The target is a DUF336-domain-containing protein from Boletales, possibly a single domain of it.

Target sequence: MSQPPSVAEVEAQEDSCVLPSFDADVAWELGTTIRSIIQKEHGKPAVIYIALAGSQQMLFWCATAPGTKPDNMNWVRRKEAVVLRWGVSTWRMRAQLAERGVTLKERFEMNDASMYAAHGGGFPIRVKGIEGTVGVIVVSGMTQEDDHSVIVQGIQQYLSKLGQ

Starting binder sequence: DADWFAGLAASFENYYNMYSSSDDPELLALLDRYRGEFQDFRRRASGGLSEAERRRLMQEYEEWSNRFERELDEFFDREPG

Backbone model:
């Protein structure tokens, strides 16, 4: 059974991934960067989804290779729901639940846990100077850790290019 | 009562609808085992229950639901998401 990282570690990753701006052009750059990382370093079919938080307007969608399944969309919806409701990555939520030794249902005493997935691969888009979550990135199709890490890598690569 | 149970039943029914056509035999076996137990809860909830019996059934269902969620969570921890 894989072990999630510490809450502090994931918090630091999220804090390092704050964007200077976010729009459809940024979503395209992030989505294509993440697709390239998945293809070159993982070689597994996955889906990538990027949307505005408020309207949930989809700004990017792709399958990275043949072999994705309709179930990937169920994972996307459920991972997105965590990000939109709690404003944290699904990997951070996973780490928080692991520290407590509980499931999402138990933690929040909810009857609709099937609508959420505290599994790595959902990530909040935040913009400097704007409070709250502006958008959501979701990856589905690999391990929890890989789904999460490619998003962090993709954002970090994007930010590095801007600093050039 | 039945209204109480219908509200709680929705989550399990959604998981079942979502995954009952999966091609993963381990997931199907997990869902089928819990579905049999769920149907027993549904049958018992539709009976004429005293207030004490209803509270006990609610507690049993919550404990069952927590076990289901934990087992499902452990299954997906090992699987691509």
């Amino acid at each position: 059974m894989s072990q999630p990282p510490s809450v502090a570690e994931v918090e630091a990753q999220e804090d390092s991934c704050v964007l200077p701006s976010f729009d459809a052009d940024v979503a395209w750059e992030l989505g294509t960067t993440i697709r390239s990382i998945i293809q070159k370093e993982h070689g597994k079919p996955a889906v990538i989804y990027i949307a505005l938080a408020g309207s949930q307007q989809m700004l990017f969608w792709c399958a990275t290779a043949p072999g994705t399944k309709p179930d990937n969309m169920n994972w996307v919806r459920r991972k997105e729901a965590v990000v939109l409701r709690w404003g944290v990555s699904t990997w951070r939520m996973r780490a928080q639940l692991a520290e407590r030794g509980v499931t999402l249902k138990e933690r929040f005493e909810m009857n609709d846990a099937s609508m959420y997935a505290a599994h790595g691969g959902g990530f909040p888009i935040r913009v400097k100077g704007i409070e709250g979550t502006v958008g959501v990135i979701v990856v589905s199709g690999m391990t929890q850790e890989d789904d999460h890490s490619v998003i962090v890598q993709g954002i970090q690569q994007y930010l590095s290019k801007l600093g050039q | 009562d039945a209204d109480w149970f219908a509200g709680l039943a929705a989550s399990f029914e959604n998981y079942y609808n979502m995954y009952s056509s999966s091609d993963d035999p381990e997931l199907l076996a997990l869902l089928d085992r819990y579905r049999g137990e769920f149907q027993d809860f549904r049958r018992r909830a539709s009976g004429g229950l005293s207030e004490a019996e209803r509270r006990r059934l609610m507690q049993e269902y919550e404990e069952w639901s927590n076990r289901f969620e934990r087992e499902l969570d452990e299954f997906f921890d090992r699987e691509p998401g």

Everything said here about structures and binding comes from computed predictions, not from measurements.

## Mutant 1: N14L + D77S

The binder's N14, on helix 1, hydrogen-bonded to target S114, while D77, on helix 3, formed a salt bridge with target R94 and a hydrogen bond with Q144. For N14L + D77S, the predicted result was a large loss relative to the starting design, which remained the working design. No reliable bound arrangement emerged. Leucine's side chain cannot hydrogen-bond and serine is short and uncharged, so either edit could have removed an anchor.

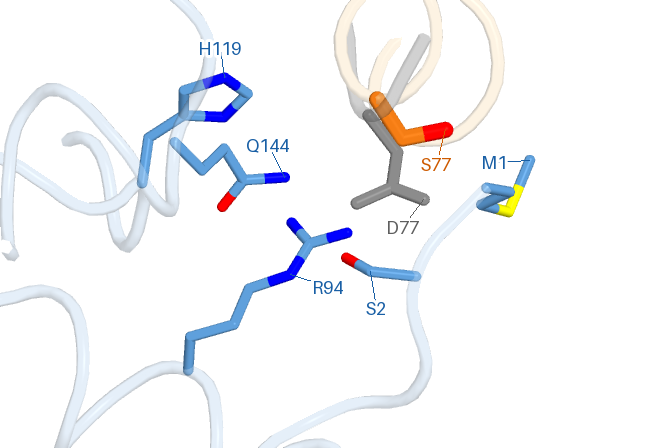
D77S near target R94, H119 and Q144, with the old side chain in gray, the new one in orange and target residues in blue. The close-ups each come from a single predicted structure, whose polar contacts are dashed; the text goes by what most predictions agree on, which may be fewer bonds.

## Mutant 2: N14Y + D77L

The same binder residues, the partners of target S114, R94 and Q144, were next exchanged for larger ones. With N14Y + D77L in place, modelled binding was far weaker than for the working design. The binder again could not be placed with confidence. Both mutants had given up the small amide at 14 and the negative charge at 77, suggesting that at least one of these mattered.

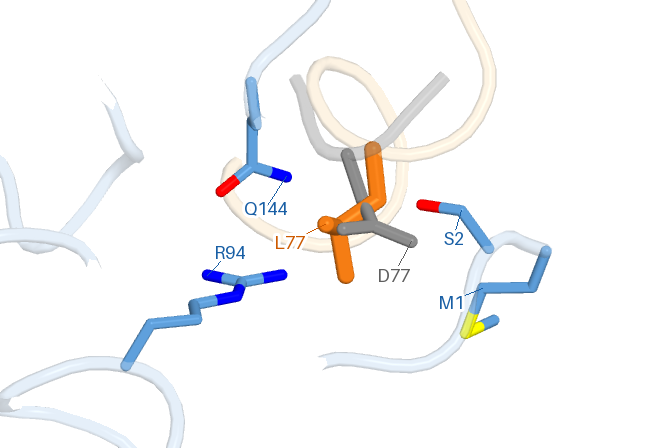
D77L, laid onto the working design's pose, near target R94 and Q144.

## Mutant 3: S11N + P80N

S11, on binder helix 1, only grazed the target loop and helix spanning N111 to S114, and P80, in the binder's tail, rested against target M142. Put simply, S11N + P80N was predicted to make the binder stick more tightly, and this became the working design.

The binder's N11 lay against target N111 and D112 and hydrogen-bonded to the backbone of A113 and S114, as well as to the S114 side chain. N80 kept the M142 contact. Asparagine reaches farther than serine, and its amide both donates and accepts hydrogen bonds. That made position 11 the likelier source of the gain, though neither edit was tested alone.

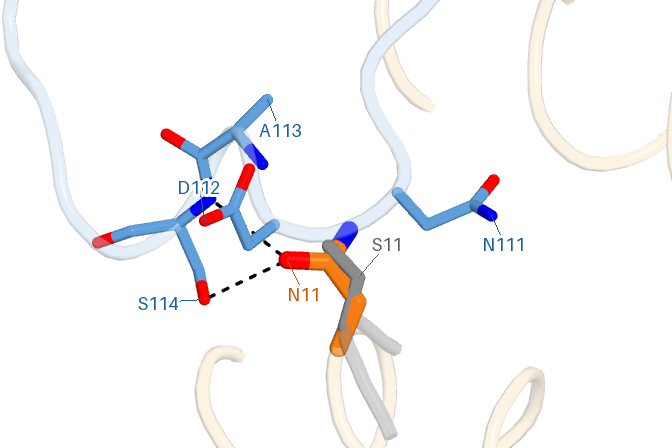
S11N beside target N111, D112, A113 and S114.

## Mutant 4: Y15L + Y19A

On binder helix 1, Y15 leaned on target S114 and hydrogen-bonded to its backbone, while Y19 touched target D71 and hydrogen-bonded to R78. The Y15L + Y19A variant's predicted affinity sank far below that of the working design. The prediction yielded no dependable complex. Both aromatic rings and their hydroxyls were gone, probably costing contact surface and hydrogen bonding together.

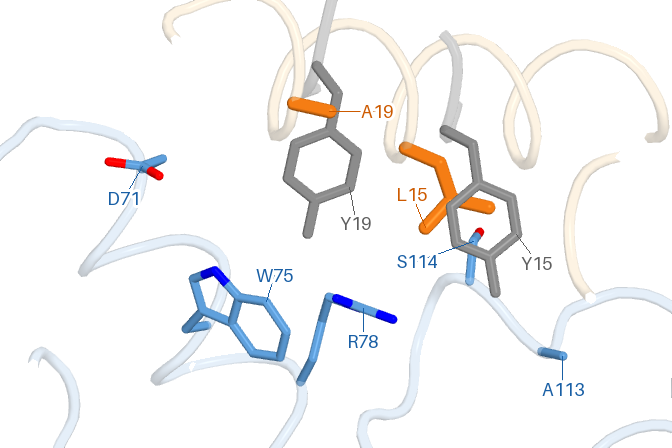
Y15L + Y19A near target D71, W75, R78 and S114.

## Mutant 5: N66E + R70K

On binder helix 3, N66 hydrogen-bonded to target K105. R70 formed a salt bridge with target E106, hydrogen-bonded to the G101 backbone and lay along T103. For N66E + R70K, the computed affinity declined steeply.

The binder's E66 still touched K105 but brought a negative charge close to the target's E106. K70 merely brushed T103, with neither of arginine's polar links. Repulsion may have contributed, as may the loss of arginine's long, forked head, which can engage several partners at once.

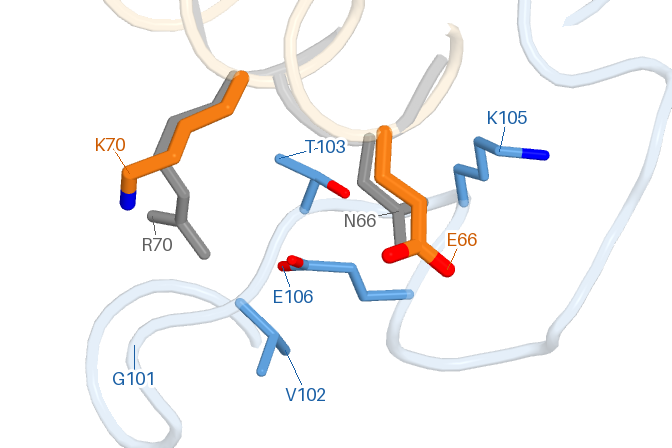
N66E + R70K facing target G101, T103, K105 and E106.

## Mutant 6: E62M + E69D

Both of these helix 3 glutamates met target K105, E62 through a salt bridge and E69 through side-chain contact. Where E62M + E69D was made, predicted affinity was roughly preserved, and the working design stayed unchanged.

The binder's M62 hardly reached the target, but D69 kept the K105 contact and added a hydrogen bond to T103. Binder S65 also gained a hydrogen bond to K105, and contacts along helix 1 shifted. The new bonds may have offset the lost salt bridge.

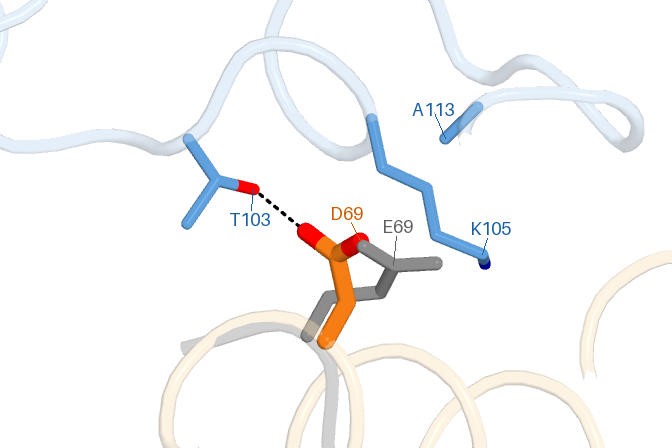
E69D beside target T103 and K105.

## Mutant 7: Y15F + D73P

The binder's Y15 contacted target S114 and bonded to its backbone, and D73, within helix 3, was salt-bridged to target R94. For Y15F + D73P, the computed result was a large loss against the working design, with no trustworthy binding geometry. Phenylalanine lacks tyrosine's hydroxyl, while proline removes the charge and tends to kink a helix when placed mid-way. Proline seemed the harsher change, but the two effects could not be separated.

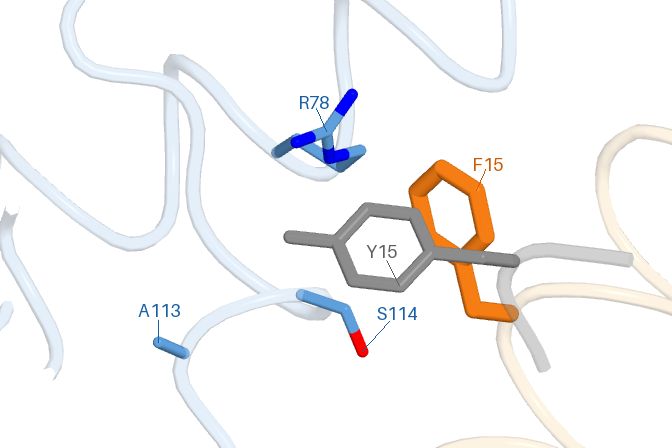
Y15F near target R78, A113 and S114.

## Mutant 8: G81T

The binder's last residue, G81, used its backbone to hydrogen-bond with target K79, S140 and the M142 backbone. With G81T in place, predicted binding was stronger, and the edit entered the working design.

T81 retained those bonds, nestled against target W75 and H119, and added hydrogen bonds to K79 and D147. Binder E69 also came into contact with target T103. As a lone edit, G81T could be credited with the gain. Threonine's methyl and hydroxyl apparently suited a pocket with both aromatic and charged walls, which glycine had left unfilled.

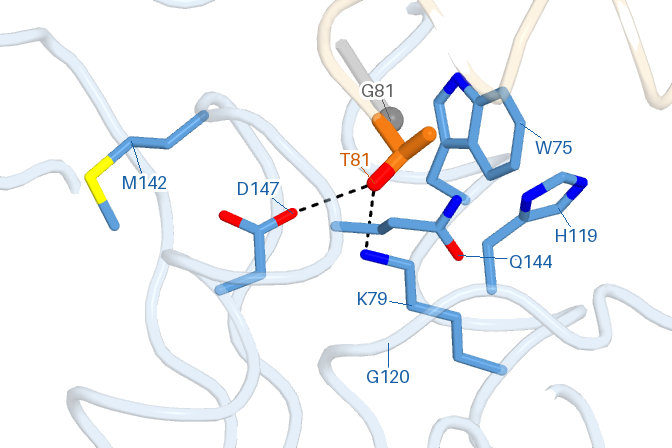
G81T among target W75, K79, H119, M142 and D147.

## Mutant 9: D1G + Y15Q

D1, at the binder's N-terminus, had no lasting contact with the target, and Y15 now simply rested on target S114. D1G + Y15Q was expected to make the binder stick less tightly than the working design.

G1 stayed clear of the target and Q15 still touched S114, but binder N14 lost its hold on S114, hydrogen bond included. The tyrosine ring may have helped seat this part of helix 1, although an indirect effect of D1G could not be excluded.

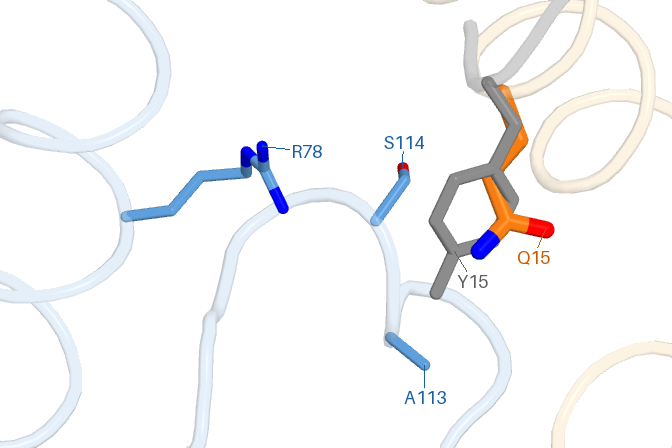
Y15Q near target R78, A113 and S114.

## Mutant 10: Y15Q + E79Q

Here the edit at Y15, the neighbor of target S114, was paired with one at E79, a binder tail residue that skimmed target M142 and T143. The Y15Q + E79Q variant's modelled affinity fell below that of the working design.

Q15 kept its S114 contact and Q79 grazed T143. Elsewhere, binder M18 parted from target N74, binder R70 from T103, and binder D23 lost a salt bridge with K69. A second loss with a different partner edit cast suspicion on Y15Q.

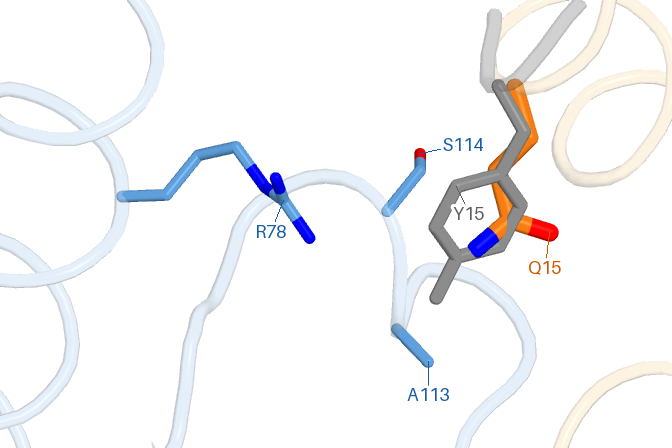
Y15Q with target R78, A113 and S114 alongside.

## Mutant 11: Y15Q + S65D

Y15 sat against target S114, while S65, on binder helix 3, made only glancing contact with target K105. For Y15Q + S65D, predicted affinity declined sharply.

D65 did form a salt bridge with K105, and Q15 still met S114. However, binder N11 and N14 each lost a hydrogen bond to S114, and N11 left target D112. The added charge pair evidently could not make up for a loosened helix 1, though the contacts did not establish why this loss exceeded the other Y15Q losses.

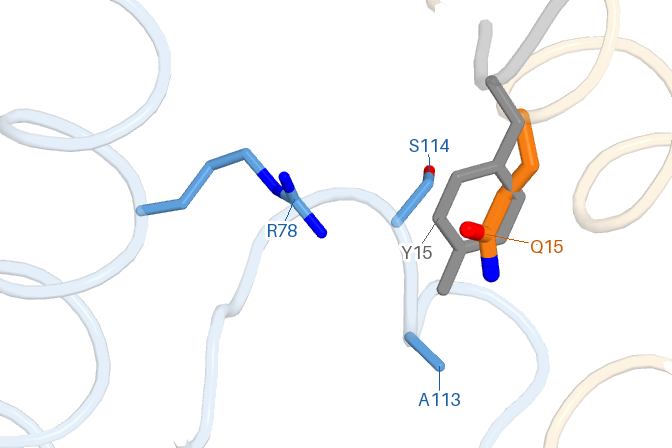
Y15Q shown with target R78, A113 and S114.

## Mutant 12: A10R

A10, on binder helix 1, made no persistent contact with the target. Where A10R was made, computed affinity held about level, and the edit was not adopted. R10 found no stable partner either, which probably explained the small effect. Binder N14 and R70 lost close contact with target S114 and T103, respectively, at no evident cost.

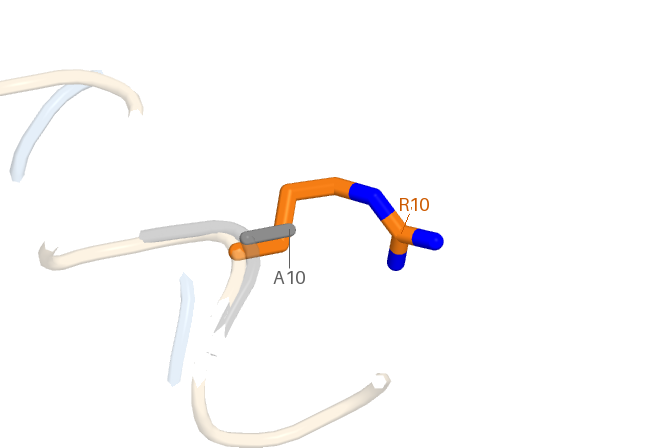
A10R, with no target residue close enough to be drawn.

## Mutant 13: G7P + A10R

Like A10, G7 lay early in binder helix 1 and had no regular contact with the target. For G7P + A10R, the predicted result was a gain over the working design, and both edits were carried forward.

P7 just brushed target N111, R10 remained unengaged, and binder R70 lost its contact with T103. Since A10R alone had been neutral, the gain pointed to G7P, by itself or in combination. The contacts did not account for it. Replacing a flexible glycine with a rigid proline may have steadied the start of the helix.

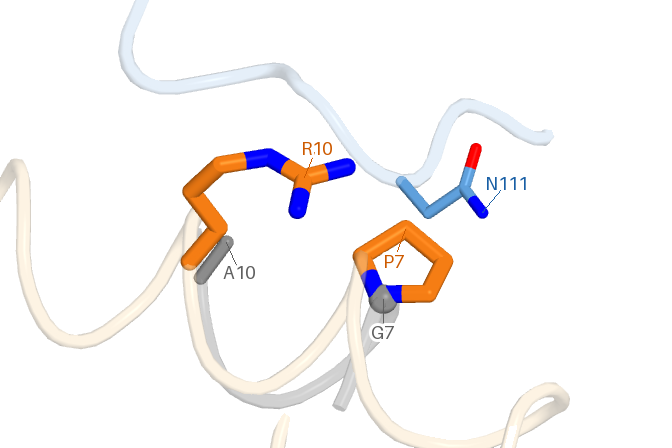
G7P + A10R, with target N111 nearby.

## Mutant 14: F76Y

F76, toward the end of binder helix 3, lay against target W75. With F76Y in place, modelled binding was about the same, so the working design kept phenylalanine. Y76 preserved the W75 contact and gained no hydrogen bond, suggesting that the shared aromatic ring did the work.

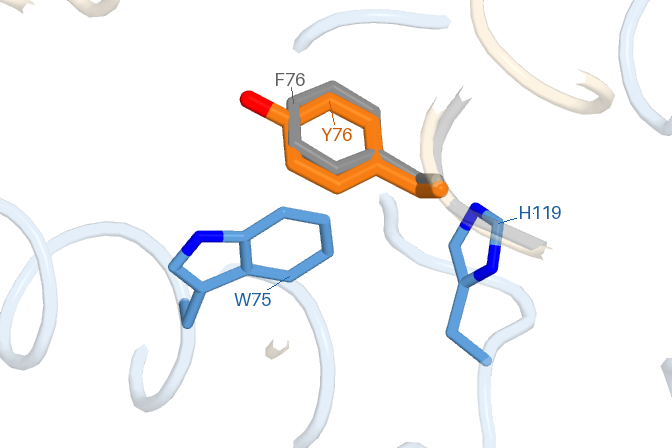
F76Y beside target W75 and H119.

## Mutant 15: L8Y + E79P

L8, on binder helix 1, rested against target N111, and E79, in the tail, lightly touched target T143. L8Y + E79P was predicted to make the binder stick far less tightly than the working design.

Y8 still met N111, but P79 had no lasting contact. Binder N80 came away from target G141 and M142, and T81 from W75. Proline's restricted backbone may have steered the tail out of position, although the bulkier Y8 could also have contributed.

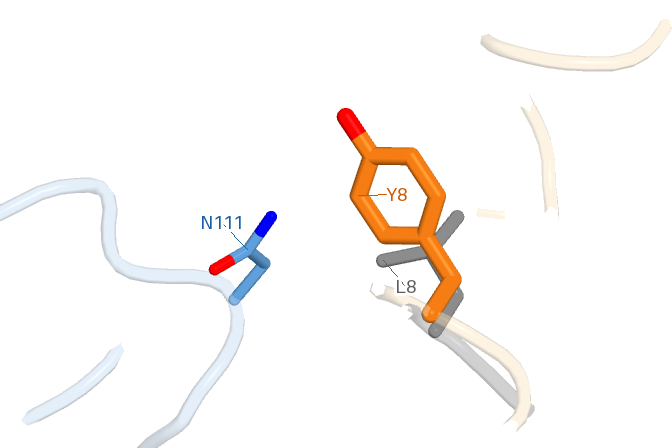
L8Y next to target N111.

## Mutant 16: N11H + T81D

The binder's N11 held the target's N111 to S114 stretch, and T81 filled the pocket lined by target W75, K79, H119 and D147. The N11H + T81D variant's predicted affinity sank far below that of the working design, and no convincing complex was obtained. Histidine's ring may have been unable to reproduce asparagine's hydrogen bonds, while aspartate lacks threonine's methyl and would bring a like charge near D147. Either could have been responsible.

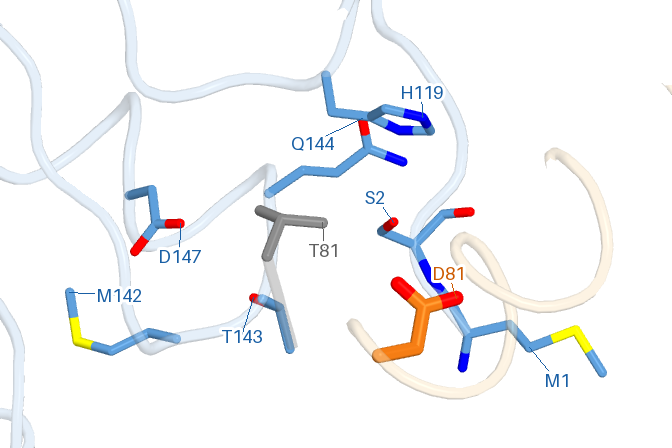
T81D, laid onto the working design's pose, near target H119, M142, Q144 and D147.

## What the predictions favor

The best design overall was mutant 13, carrying G7P + A10R + S11N + P80N + G81T. It was predicted to bind far better than the starting design, with a confidently modelled interface.

Final binder sequence: DADWFAPLARNFENYYNMYSSSDDPELLALLDRYRGEFQDFRRRASGGLSEAERRRLMQEYEEWSNRFERELDEFFDRENT

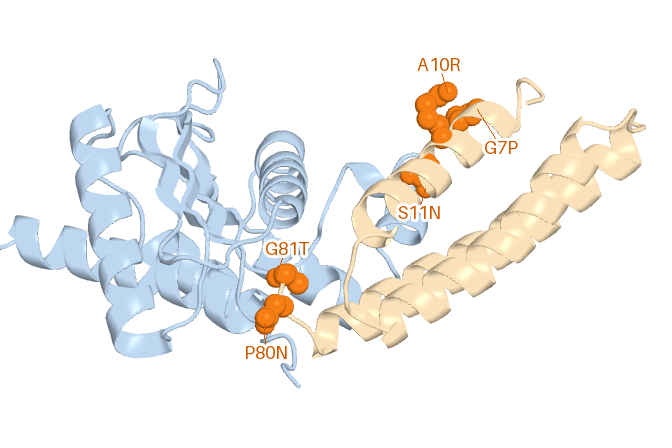
The final complex, with the target in pale blue, the binder in pale orange and side chains that differ from the start as orange spheres.

On binder helix 1, the predictions favored asparagines at 11 and 14 for hydrogen bonding around target S114, with tyrosine at 15 beside them. Every mutant that replaced Y15 lost ground, although each also carried another edit. M18 and Y19 engaged target R78, and proline at 7 appeared helpful.

On helix 3, they favored complementary charges: aspartates at 73 and 77 for target R94, and arginine at 70 for E106, with a neutral amide at 66. Position 76 accepted phenylalanine or tyrosine against W75, and positions 62 and 69 tolerated a joint change. In the tail, the best-supported choice was threonine at 81, combining backbone hydrogen bonds with a small side chain that offers both nonpolar contact and a hydroxyl.

The predictions argued against negative charges close to target E106 or D147, prolines at binder positions 73 or 79, and loss of the polar contacts around S114 and R94. These cautions were all inferred from paired edits.